How does an antibody hold a surface where exposed aromatic rings sit right beside charged side chains? The rings invite nonpolar cover, but covering them can strip water from neighboring charges, which then need partners. That is the problem posed by our target, a DUF6922 domain-containing protein from Bacteroidota.

Here is the target's sequence: MKANITVNDFSKHLFWDVDLDRFDLQKHKVQLIHKVLEYGKIEDWNLIKACYGMETIKEVCLNLRSLDPVALSFVATLFKIDKKEFRYYRHKQSVQNYWNS

And here is the starting antibody Fv: VH: QVQLVQSGAEVKKPGASVKVSCKAFGYTFTSSVIHWVRQAPGQGLEWVGWIRLSDGETNYAQKFQGRVTMTRDTSISTAYMELSRLRSDDTAVYYCARKDEDSEDTDIWGQGTMVTVSS VL: DIQMTQSPSSVSASVGDRVTIACRASESIPYKVNWYQQRPGKAPQLLIYAAINLASGVPSRFSGSGSGTDFTLTINSLQPEDFATYYCQQHRPPTLTFGGGTKLEIK

Predicted complex (target, then binder):
């Protein structure tokens, strides 16, 4: 974690459903990355890049159990990854194929 | 293990107010929002609003704006929902619920509080 | 507030049947749909989250699909315990809205 980045540096609206005093940037990095991708401003994105690094963000995104289509497309384009490599995307395709067959 | 325990049934006359409590037992770090949901007899579920336990911020469904007030007492982990100017169509079971932030696939619901509005 | 229109309001079916329940949002809500099962006199229980993910302990005969405005819940090969009322719910922060419910009754 980069020095001097705290929960209070992020946009307040991201934490509408959590207790800020108990939110830990290391323990809850998956949740924070998810919140920033779906609801964050560009400044919040820059903060998670500085805090976690691009490789960590990539790993987290690939394994998220849900991700909005816009956020998924953004991450897929940014990391030059096929959408089929994302856990949520594969799960969605699997469910569609099961019922369409 | 997290539990939500609600206050007992209430019988009220039209025009009165009712205040339902919801006490949380156990604790998950990020589950700080309490939702209120009601269900009239034989009817569907209706979201009333939420309150964030940590700072008392609220958001109410448009239908209840001006009649509902949600509060909390953080020292006893208790949320409250007060509904004013009661009408007979406010007769319902009122639930409190929270999401378990440690598991996206789990909700925690109170047992429900029956509020009966009759003359 | 986002409205959720759920259909049908009730359905009669037999054990072993396949049932599909539809839910339409008044505006796009990508994958922000949950499905709940409620038995009489009980609190609702989460069945499907993020449109397609099974909640803990939910049998694989349950499936969710859809995105944007049109969502479905499918129950394949109905069991006796599946006769209940089902609700879709949008949860695009910071609000929630439930559909009107679908009562699934034994034929």
């Amino acid at each position: 974690m980069k020095a001097n980045i705290t929960v209070n540096d992020f946009s307040k609206h991201l934490f509408w459903d959590v207790d800020l005093d108990r939110f830990d940037l290391q323990k809850h990095k998956v949740q924070l990355i998810h919140k920033v991708l779906e609801y964050g401003k560009i400044e919040d994105w820059n903060l998670i890049k500085a805090c976690y690094g691009m490789e960590t963000i990539k790993e987290v995104c690939l394994n998220l159990r849900s991700l909005d289509p816009v956020a998924l497309s953004f991450v897929a384009t940014l990391f030059k990854i096929d959408k089929k490599e994302f856990r949520y995307y594969r799960h969605k395709q699997s469910v569609q194929n099961y019922w369409n067959s | 293990q997290v539990q939500l325990v609600q206050s007992g049934a209430e019988v009220k006359k039209p025009g009165a107010s009712v205040k339902v409590s919801c006490k949380a037992f156990g604790y998950t770090f990020t589950s700080s929002v309490i939702h209120w949901v009601r269900q009239a007899p034989g009817q569907g579920l209706e979201w009333v609003g939420w309150i964030r336990l940590s700072d008392g911020e609220t958001n109410y469904a448009q239908k209840f704006q001006g009649r509902v007030t949600m509060t909390r007492d953080t020292s006893i982990s208790t949320a409250y929902m007060e509904l004013s100017r009661l009408r007979s169509d406010d007769t319902a079971v009122y639930y409190c619920a929270r999401k378990d932030e440690d598991s996206e696939d789990t909700d925690i619901w109170g047992q429900g509080t029956m509020v009966t509005v009759s003359s | 507030d986002i409205q959720m229109t759920q259909s049908p309001s009730s359905v009669s079916a037999s054990v072993g049947d396949r049932v599909t329940i539809a839910c339409r949002a008044s505006e796009s809500i990508p994958y922000k749909v949950n499905w709940y099962q409620q038995r009489p006199g009980k609190a609702p229980q989460l069945l499907i989250y993020a449109a397609i993910n099974l909640a803990s302990g939910v049998p694989s005969r349950f499936s969710g699909s859809g995105s944007g405005t049109d969502f479905t819940l499918t129950i394949n090969s109905l069991q006796p315990e599946d006769f209940a009322t089902y609700y879709c719910q949008q949860h695009r922060p910071p609000t929630l809205t439930f559909g009107g419910g679908t009562k699934l009754e034994i034929k």

Residues are numbered sequentially along each chain, without an antibody numbering scheme. Every structure and binding change here is a computational prediction rather than an observation.

At the start, the heavy chain meets the target loop carrying W16, D17 and D19. The light chain covers target E38 and Y39, the stretch from R65 to P69, and helical residues from Y88 to W99. Each trial mutates the running best and is compared with it.

Trial 1 is heavy-chain V33N, in CDR-H1, where the valine rests against target D17. The mutation is computed to be unfavorable, so we keep the starting design. The variant cannot be placed reliably, which leaves no new contacts to inspect. Asparagine is close to valine in size, so the position may prefer a nonpolar, branched side chain.

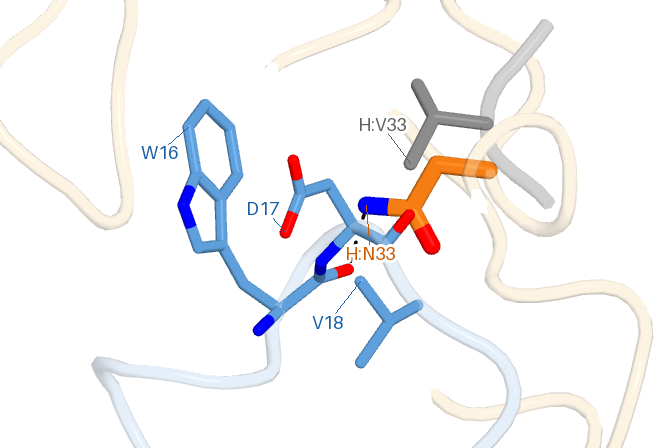
Heavy-chain V33N beside target W16, D17 and V18, with the old side chain in gray, the new one in orange and target residues in blue. Each close-up shows one of several predicted models, with close polar atoms joined by dashes; the description keeps to bonds found in a majority of the models.

Trial 2 takes us to CDR-L1 with light-chain Y31T. The tyrosine lies against target P69, Y88 and K92 and hydrogen-bonds to that lysine. The result is a predicted gain, and Y31T is carried forward. Threonine keeps only the packing against Y88, and light-chain K32 loses its hydrogen bond to target Y39. Lost contacts hardly explain a gain, but a smaller side chain may let the loop settle more comfortably.

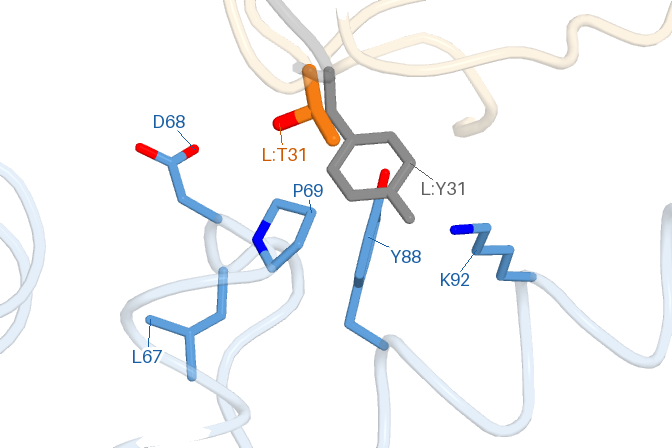
Light-chain Y31T among target D68, P69, Y88 and K92.

In trial 3, heavy-chain S31D puts a charge on a CDR-H1 position that only grazes target D17 and V18. This variant is predicted to bind much more weakly. The aspartate forms a salt bridge with target R22 but also sits near target D19, and repulsion from this acidic loop probably outweighs the new pairing.

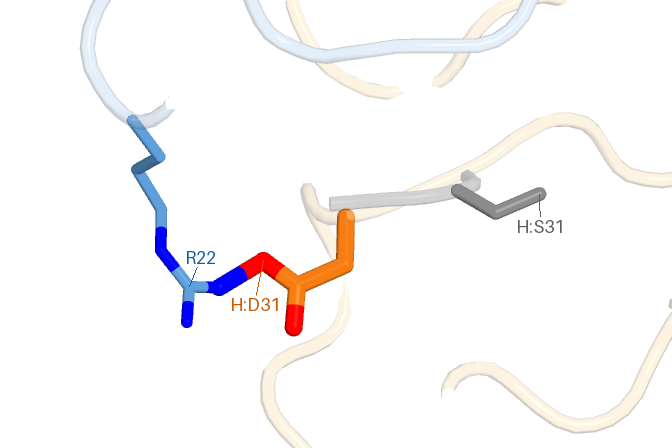
Heavy-chain S31D with target R22, the old binder overlaid on the new pose.

Trial 4 pairs heavy-chain T30D and S54E. The threonine lightly touches target V18, D19 and R22, while the serine, in CDR-H2, sits against D19. We get a large predicted loss, with no dependable bound structure. Adding carboxylates near D19 plausibly causes repulsion, though we cannot divide the blame between them.

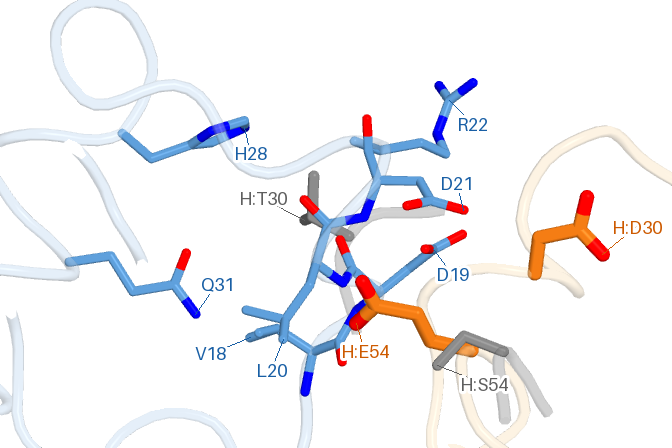
Heavy-chain T30D and S54E near target V18, D19, D21 and R22, the variant overlaid on the earlier pose.

Trial 5 combines heavy-chain S31R with light-chain P30E and Y49F. The serine skims target D17 and V18, the proline leans on target D68, and the framework tyrosine hydrogen-bonds to target R65. Together they are computed to be unfavorable. The arginine gains a salt bridge to D17, but the glutamate brings negative charge up against D68, and phenylalanine meets R65 without the hydrogen bond. Those light-chain costs may exceed whatever the bridge offers.

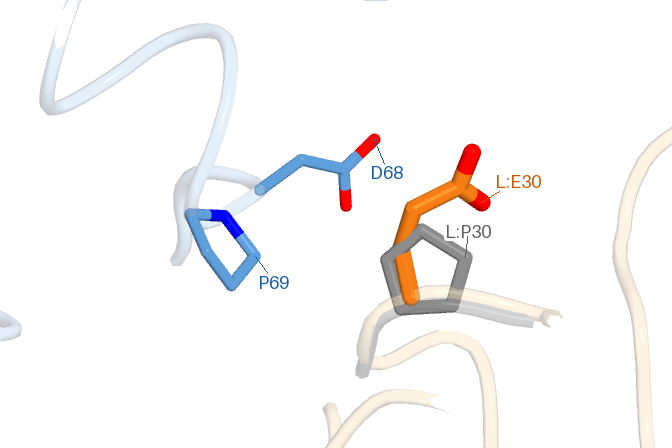
Light-chain P30E next to target D68 and P69.

For trial 6 we have heavy-chain S31Y and R52N, plus light-chain K32G. The serine again borders target D17 and V18. The CDR-H2 arginine lies against target W16 and hydrogen-bonds to its backbone, and the CDR-L1 lysine forms salt bridges with target E38 and D68. Binding is predicted to be much weaker, and the new geometry is uncertain. Removing the lysine's charge is a reasonable suspect, but it is not tested alone.

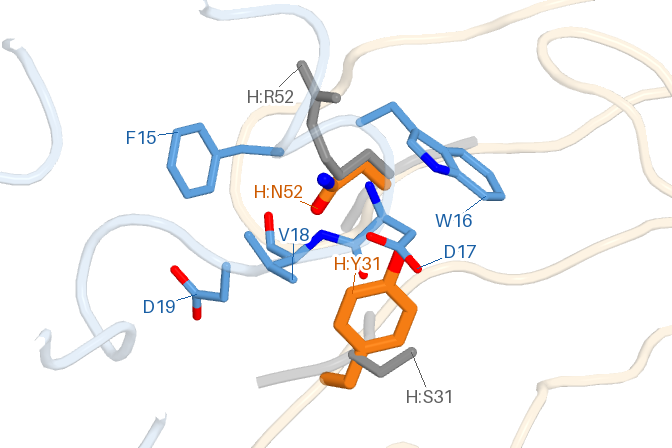
Heavy-chain S31Y and R52N along target F15 to D19, the variant overlaid on the earlier pose.

Trial 7 makes heavy-chain S32H and light-chain I52V. The serine brushes target D17, V18 and D19, and the isoleucine, in CDR-L2, nestles against target Y88, H91 and K92. The pair is computed to be strongly unfavorable. Without a trustworthy pose, we can only suggest that histidine crowds the loop or that valine leaves a gap against the helix.

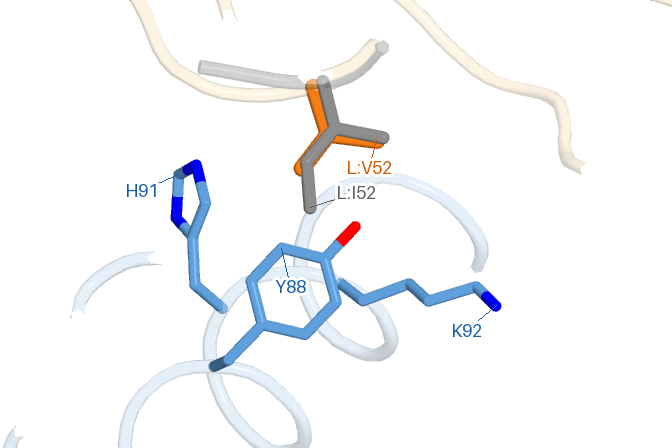
Light-chain I52V with target Y88, H91 and K92.

Trial 8 brings together heavy-chain T30I and S54D and light-chain K32G. The threonine sits at the edge of target V18, D19 and R22, the serine contacts D19, and the lysine pairs with target E38 and D68. The predicted loss is large, and no clear binding arrangement emerges. An added acid near D19 and a missing base near E38 and D68 could both spoil the charge match.

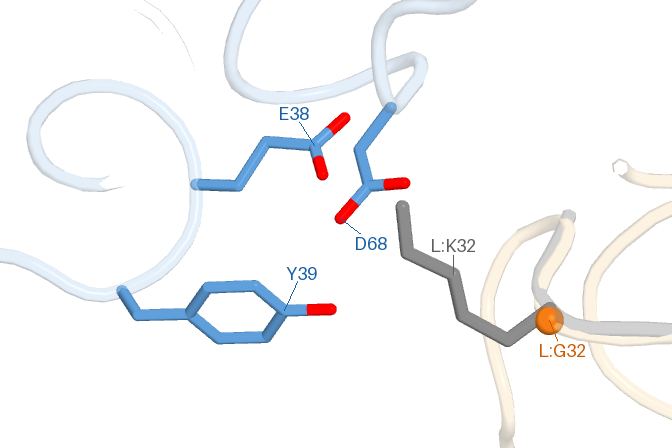
Light-chain K32G with target E38, Y39 and D68, the variant overlaid on the earlier pose.

In trial 9, heavy-chain E101D shortens a CDR-H3 residue with no persistent target contact, while light-chain K32I replaces the lysine between target E38 and D68. This design is predicted to bind far more weakly, and its placement is unresolved. Nonpolar bulk seems a poor substitute for the lysine's charge, although the heavy-chain mutation may contribute too.

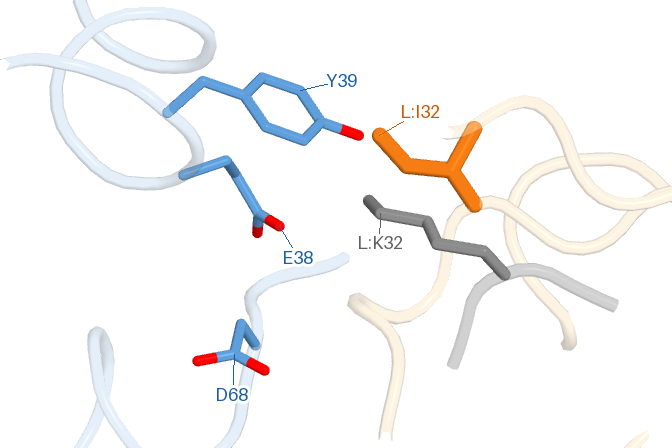
Light-chain K32I facing target E38, Y39 and D68.

Trial 10 changes heavy-chain Y27K in CDR-H1 and D102E in CDR-H3. Neither original residue has a regular partner on the target. The combination is computed to be favorable, and both mutations join the running best. The new side chains make no lasting contact either, but heavy-chain T30 now packs against target V18 and F23. An indirect adjustment of CDR-H1 is possible, though the contacts do not establish a cause.

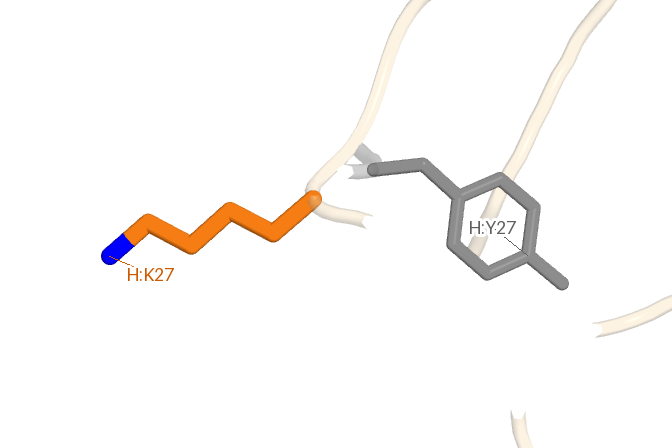
Heavy-chain Y27K, with no target residue near enough to draw.

Trial 11 couples heavy-chain S31D with light-chain P93G. The serine just reaches target D17, and the proline, in CDR-L3, fits against target W16 and Y39. The outcome is a large predicted loss, without a reliable structure. S31D was costly alone in an earlier background, so we cannot tell how much comes from trading the proline ring for flexible glycine.

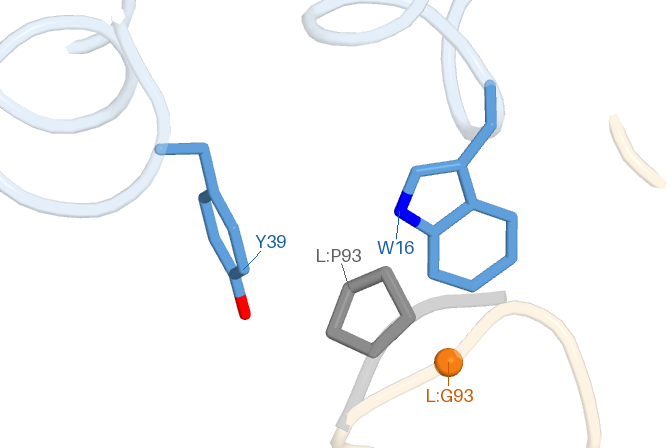
Light-chain P93G beside target W16 and Y39.

Trial 12 introduces heavy-chain R52N and D55K with light-chain I29V. The arginine contacts target W16 and bonds to its backbone, while the other two have no consistent target contact. The variant is predicted to bind more tightly, and we carry all three forward.

Heavy-chain N52 now hydrogen-bonds to the backbone of target W16 and V18, heavy-chain K55 grazes target F15, and heavy-chain S54 gains a hydrogen bond to target D19. A short amide may suit this backbone, and replacing an acid with a base may suit the acidic loop. None is isolated, but notice that R52N was also in trial 6: a mutation cannot be judged by one combination.

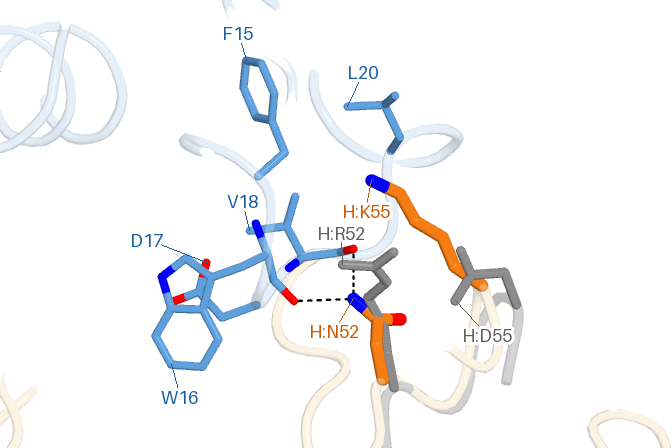
Heavy-chain R52N and D55K near target F15, W16, D17 and V18.

Trial 13 is heavy-chain K55F with D105A. The lysine has that glancing contact with target F15, and the CDR-H3 aspartate has no stable one. Predicted binding is about unchanged, so the running best stays. Phenylalanine packs against target L20, heavy-chain T30 hydrogen-bonds to target Q31, and heavy-chain K99 and E102 form salt bridges with target D17 and R65, respectively. Light-chain T74 loses target W99. New contacts need not add up to a predicted gain.

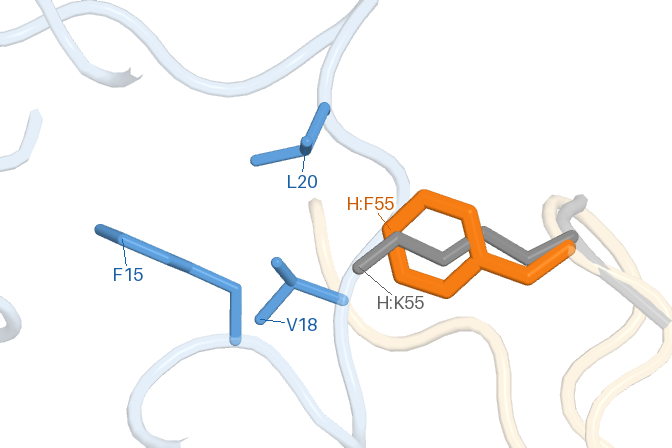
Heavy-chain K55F with target F15, V18 and L20.

In trial 14, heavy-chain F29W enlarges a CDR-H1 ring that only brushes target D19 and R22. The change is computed to be roughly neutral and is not kept. Tryptophan makes just marginal contact with R22, so its extra surface apparently goes unused by the target.

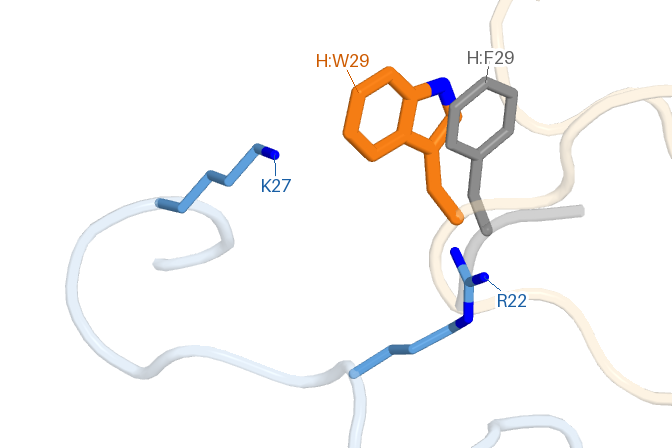
Heavy-chain F29W near target R22 and K27.

Trial 15 changes the same phenylalanine, as heavy-chain F29M, alongside light-chain P30F and P93L. The first proline rests on target D68, the second on target W16 and Y39. Here we see a predicted loss. All three replacements keep their neighbors, but heavy-chain T30 loses its packing against target F23 and H28, and light-chain N53 loses its hydrogen bond to target H91. Perhaps the prolines or the phenylalanine hold loop shapes that other contacts depend on.

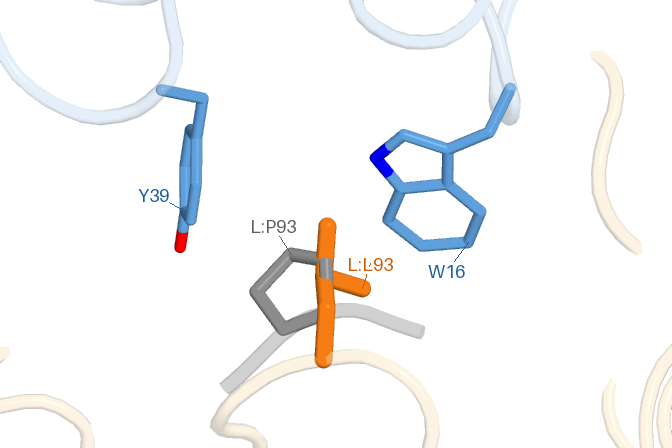
Light-chain P93L against target W16 and Y39.

Trial 16 joins heavy-chain D105L to light-chain P30Q and I52L. The aspartate has no settled target partner, the proline meets target D68, and the isoleucine meets target Y88, H91 and K92. This set is computed to be strongly unfavorable. Both light-chain replacements keep their contacts and heavy-chain L105 reaches target R65, while light-chain T31 loses Y88. That explains little of so large an effect, though leucine's different branching might disturb the fit around Y88.

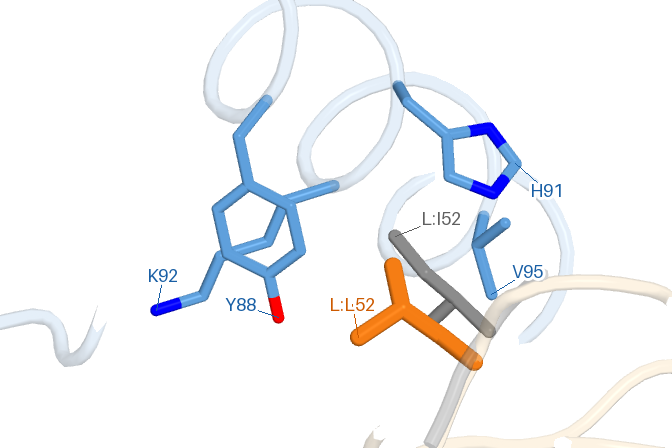
Light-chain I52L among target Y88, H91, K92 and V95.

Trial 17 makes heavy-chain V33M and W50I and light-chain P93V. All three original residues pack against target W16, with the valine also touching target D17 and the proline target Y39. The design is predicted to bind much more weakly.

The pose shifts: methionine lies along target D17 to D19, isoleucine touches W16 and D17, and the new valine has no sustained contact. Salt bridges appear from heavy-chain K55 and E102 to target D21 and K27, respectively, but heavy-chain T30 loses its backbone hydrogen bond to target D19 and its packing against target F23 and H28. Reshaping the cradle around W16 probably displaces the neighboring contacts.

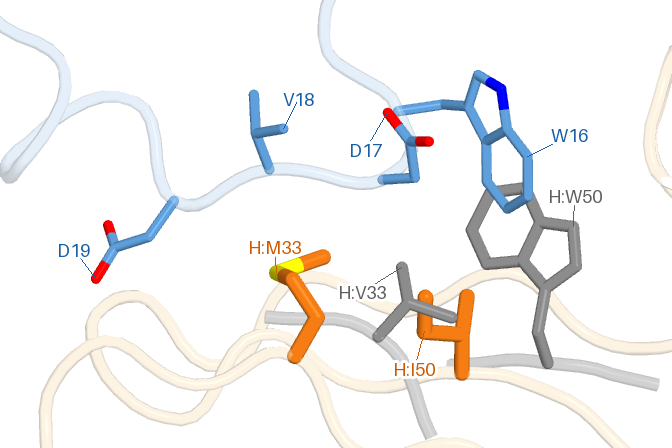
Heavy-chain V33M and W50I along target W16 to D19.

Trial 18 pairs heavy-chain N52H with light-chain T31L. The asparagine bonds to the backbone of target W16 and V18, and the threonine by now hydrogen-bonds to target D68 as well as touching Y88. A large loss is predicted. Histidine keeps the V18 bond and contacts target D17 but gives up the W16 bond, and heavy-chain S54 loses its bond to target D19. Leucine packs against target P69 and Y88 but has no hydroxyl for D68. Trading hydrogen bonds for bulk could be costly at either site.

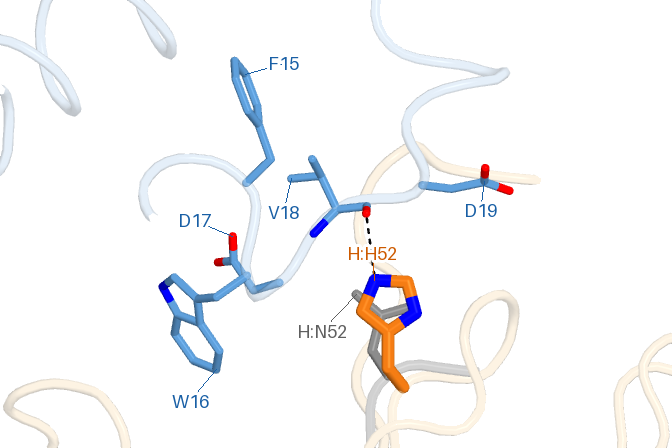
Heavy-chain N52H beside target W16, D17, V18 and D19.

The overall best is therefore the design from trial 12, which is predicted to bind much more tightly than the start. It carries heavy-chain Y27K, R52N, D55K and D102E, with light-chain I29V and Y31T.

Here is its sequence: VH: QVQLVQSGAEVKKPGASVKVSCKAFGKTFTSSVIHWVRQAPGQGLEWVGWINLSKGETNYAQKFQGRVTMTRDTSISTAYMELSRLRSDDTAVYYCARKDEESEDTDIWGQGTMVTVSS VL: DIQMTQSPSSVSASVGDRVTIACRASESVPTKVNWYQQRPGKAPQLLIYAAINLASGVPSRFSGSGSGTDFTLTINSLQPEDFATYYCQQHRPPTLTFGGGTKLEIK

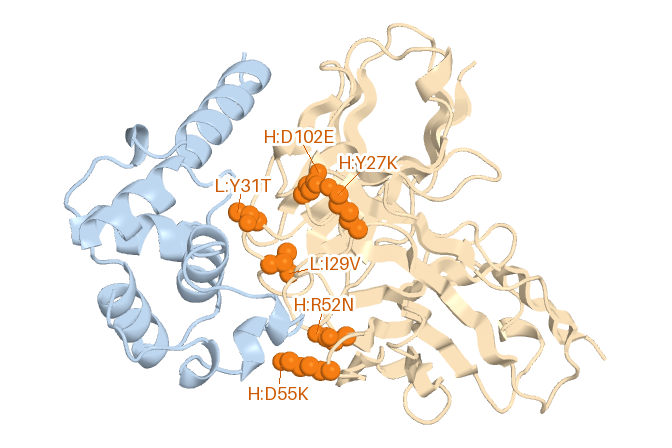
The whole final complex, with the target in pale blue, the binder in pale orange and side chains that differ from the start as orange spheres.

So what does this target want? Along its loop from W16 to D19, the predictions favor backbone recognition by compact residues. Heavy-chain T30 and S32 pair backbone to backbone with target D19 and D17, while heavy-chain N52 and S54 add hydrogen bonds. Around target W16, they favor keeping the nonpolar cradle of heavy-chain V33 and W50 and light-chain P93.

On the light chain, the favored design has a small hydroxyl-bearing residue at 31, a positive charge at 32 for target E38 and D68, and isoleucine at 52 against the helix. Light-chain Y49 and N53 supply hydrogen bonds around target R65 and H91, and framework residues cover target W99, a patch these trials never mutate.

The predictions argue against adding acids near target D17, D19 or D68, removing that light-chain lysine, and replacing the contacting prolines. Much of this evidence comes from combined mutations, so it speaks more firmly about patches than about single residues. Overall, the predictions favor matched charge and a close fit over extra bulk or extra contacts.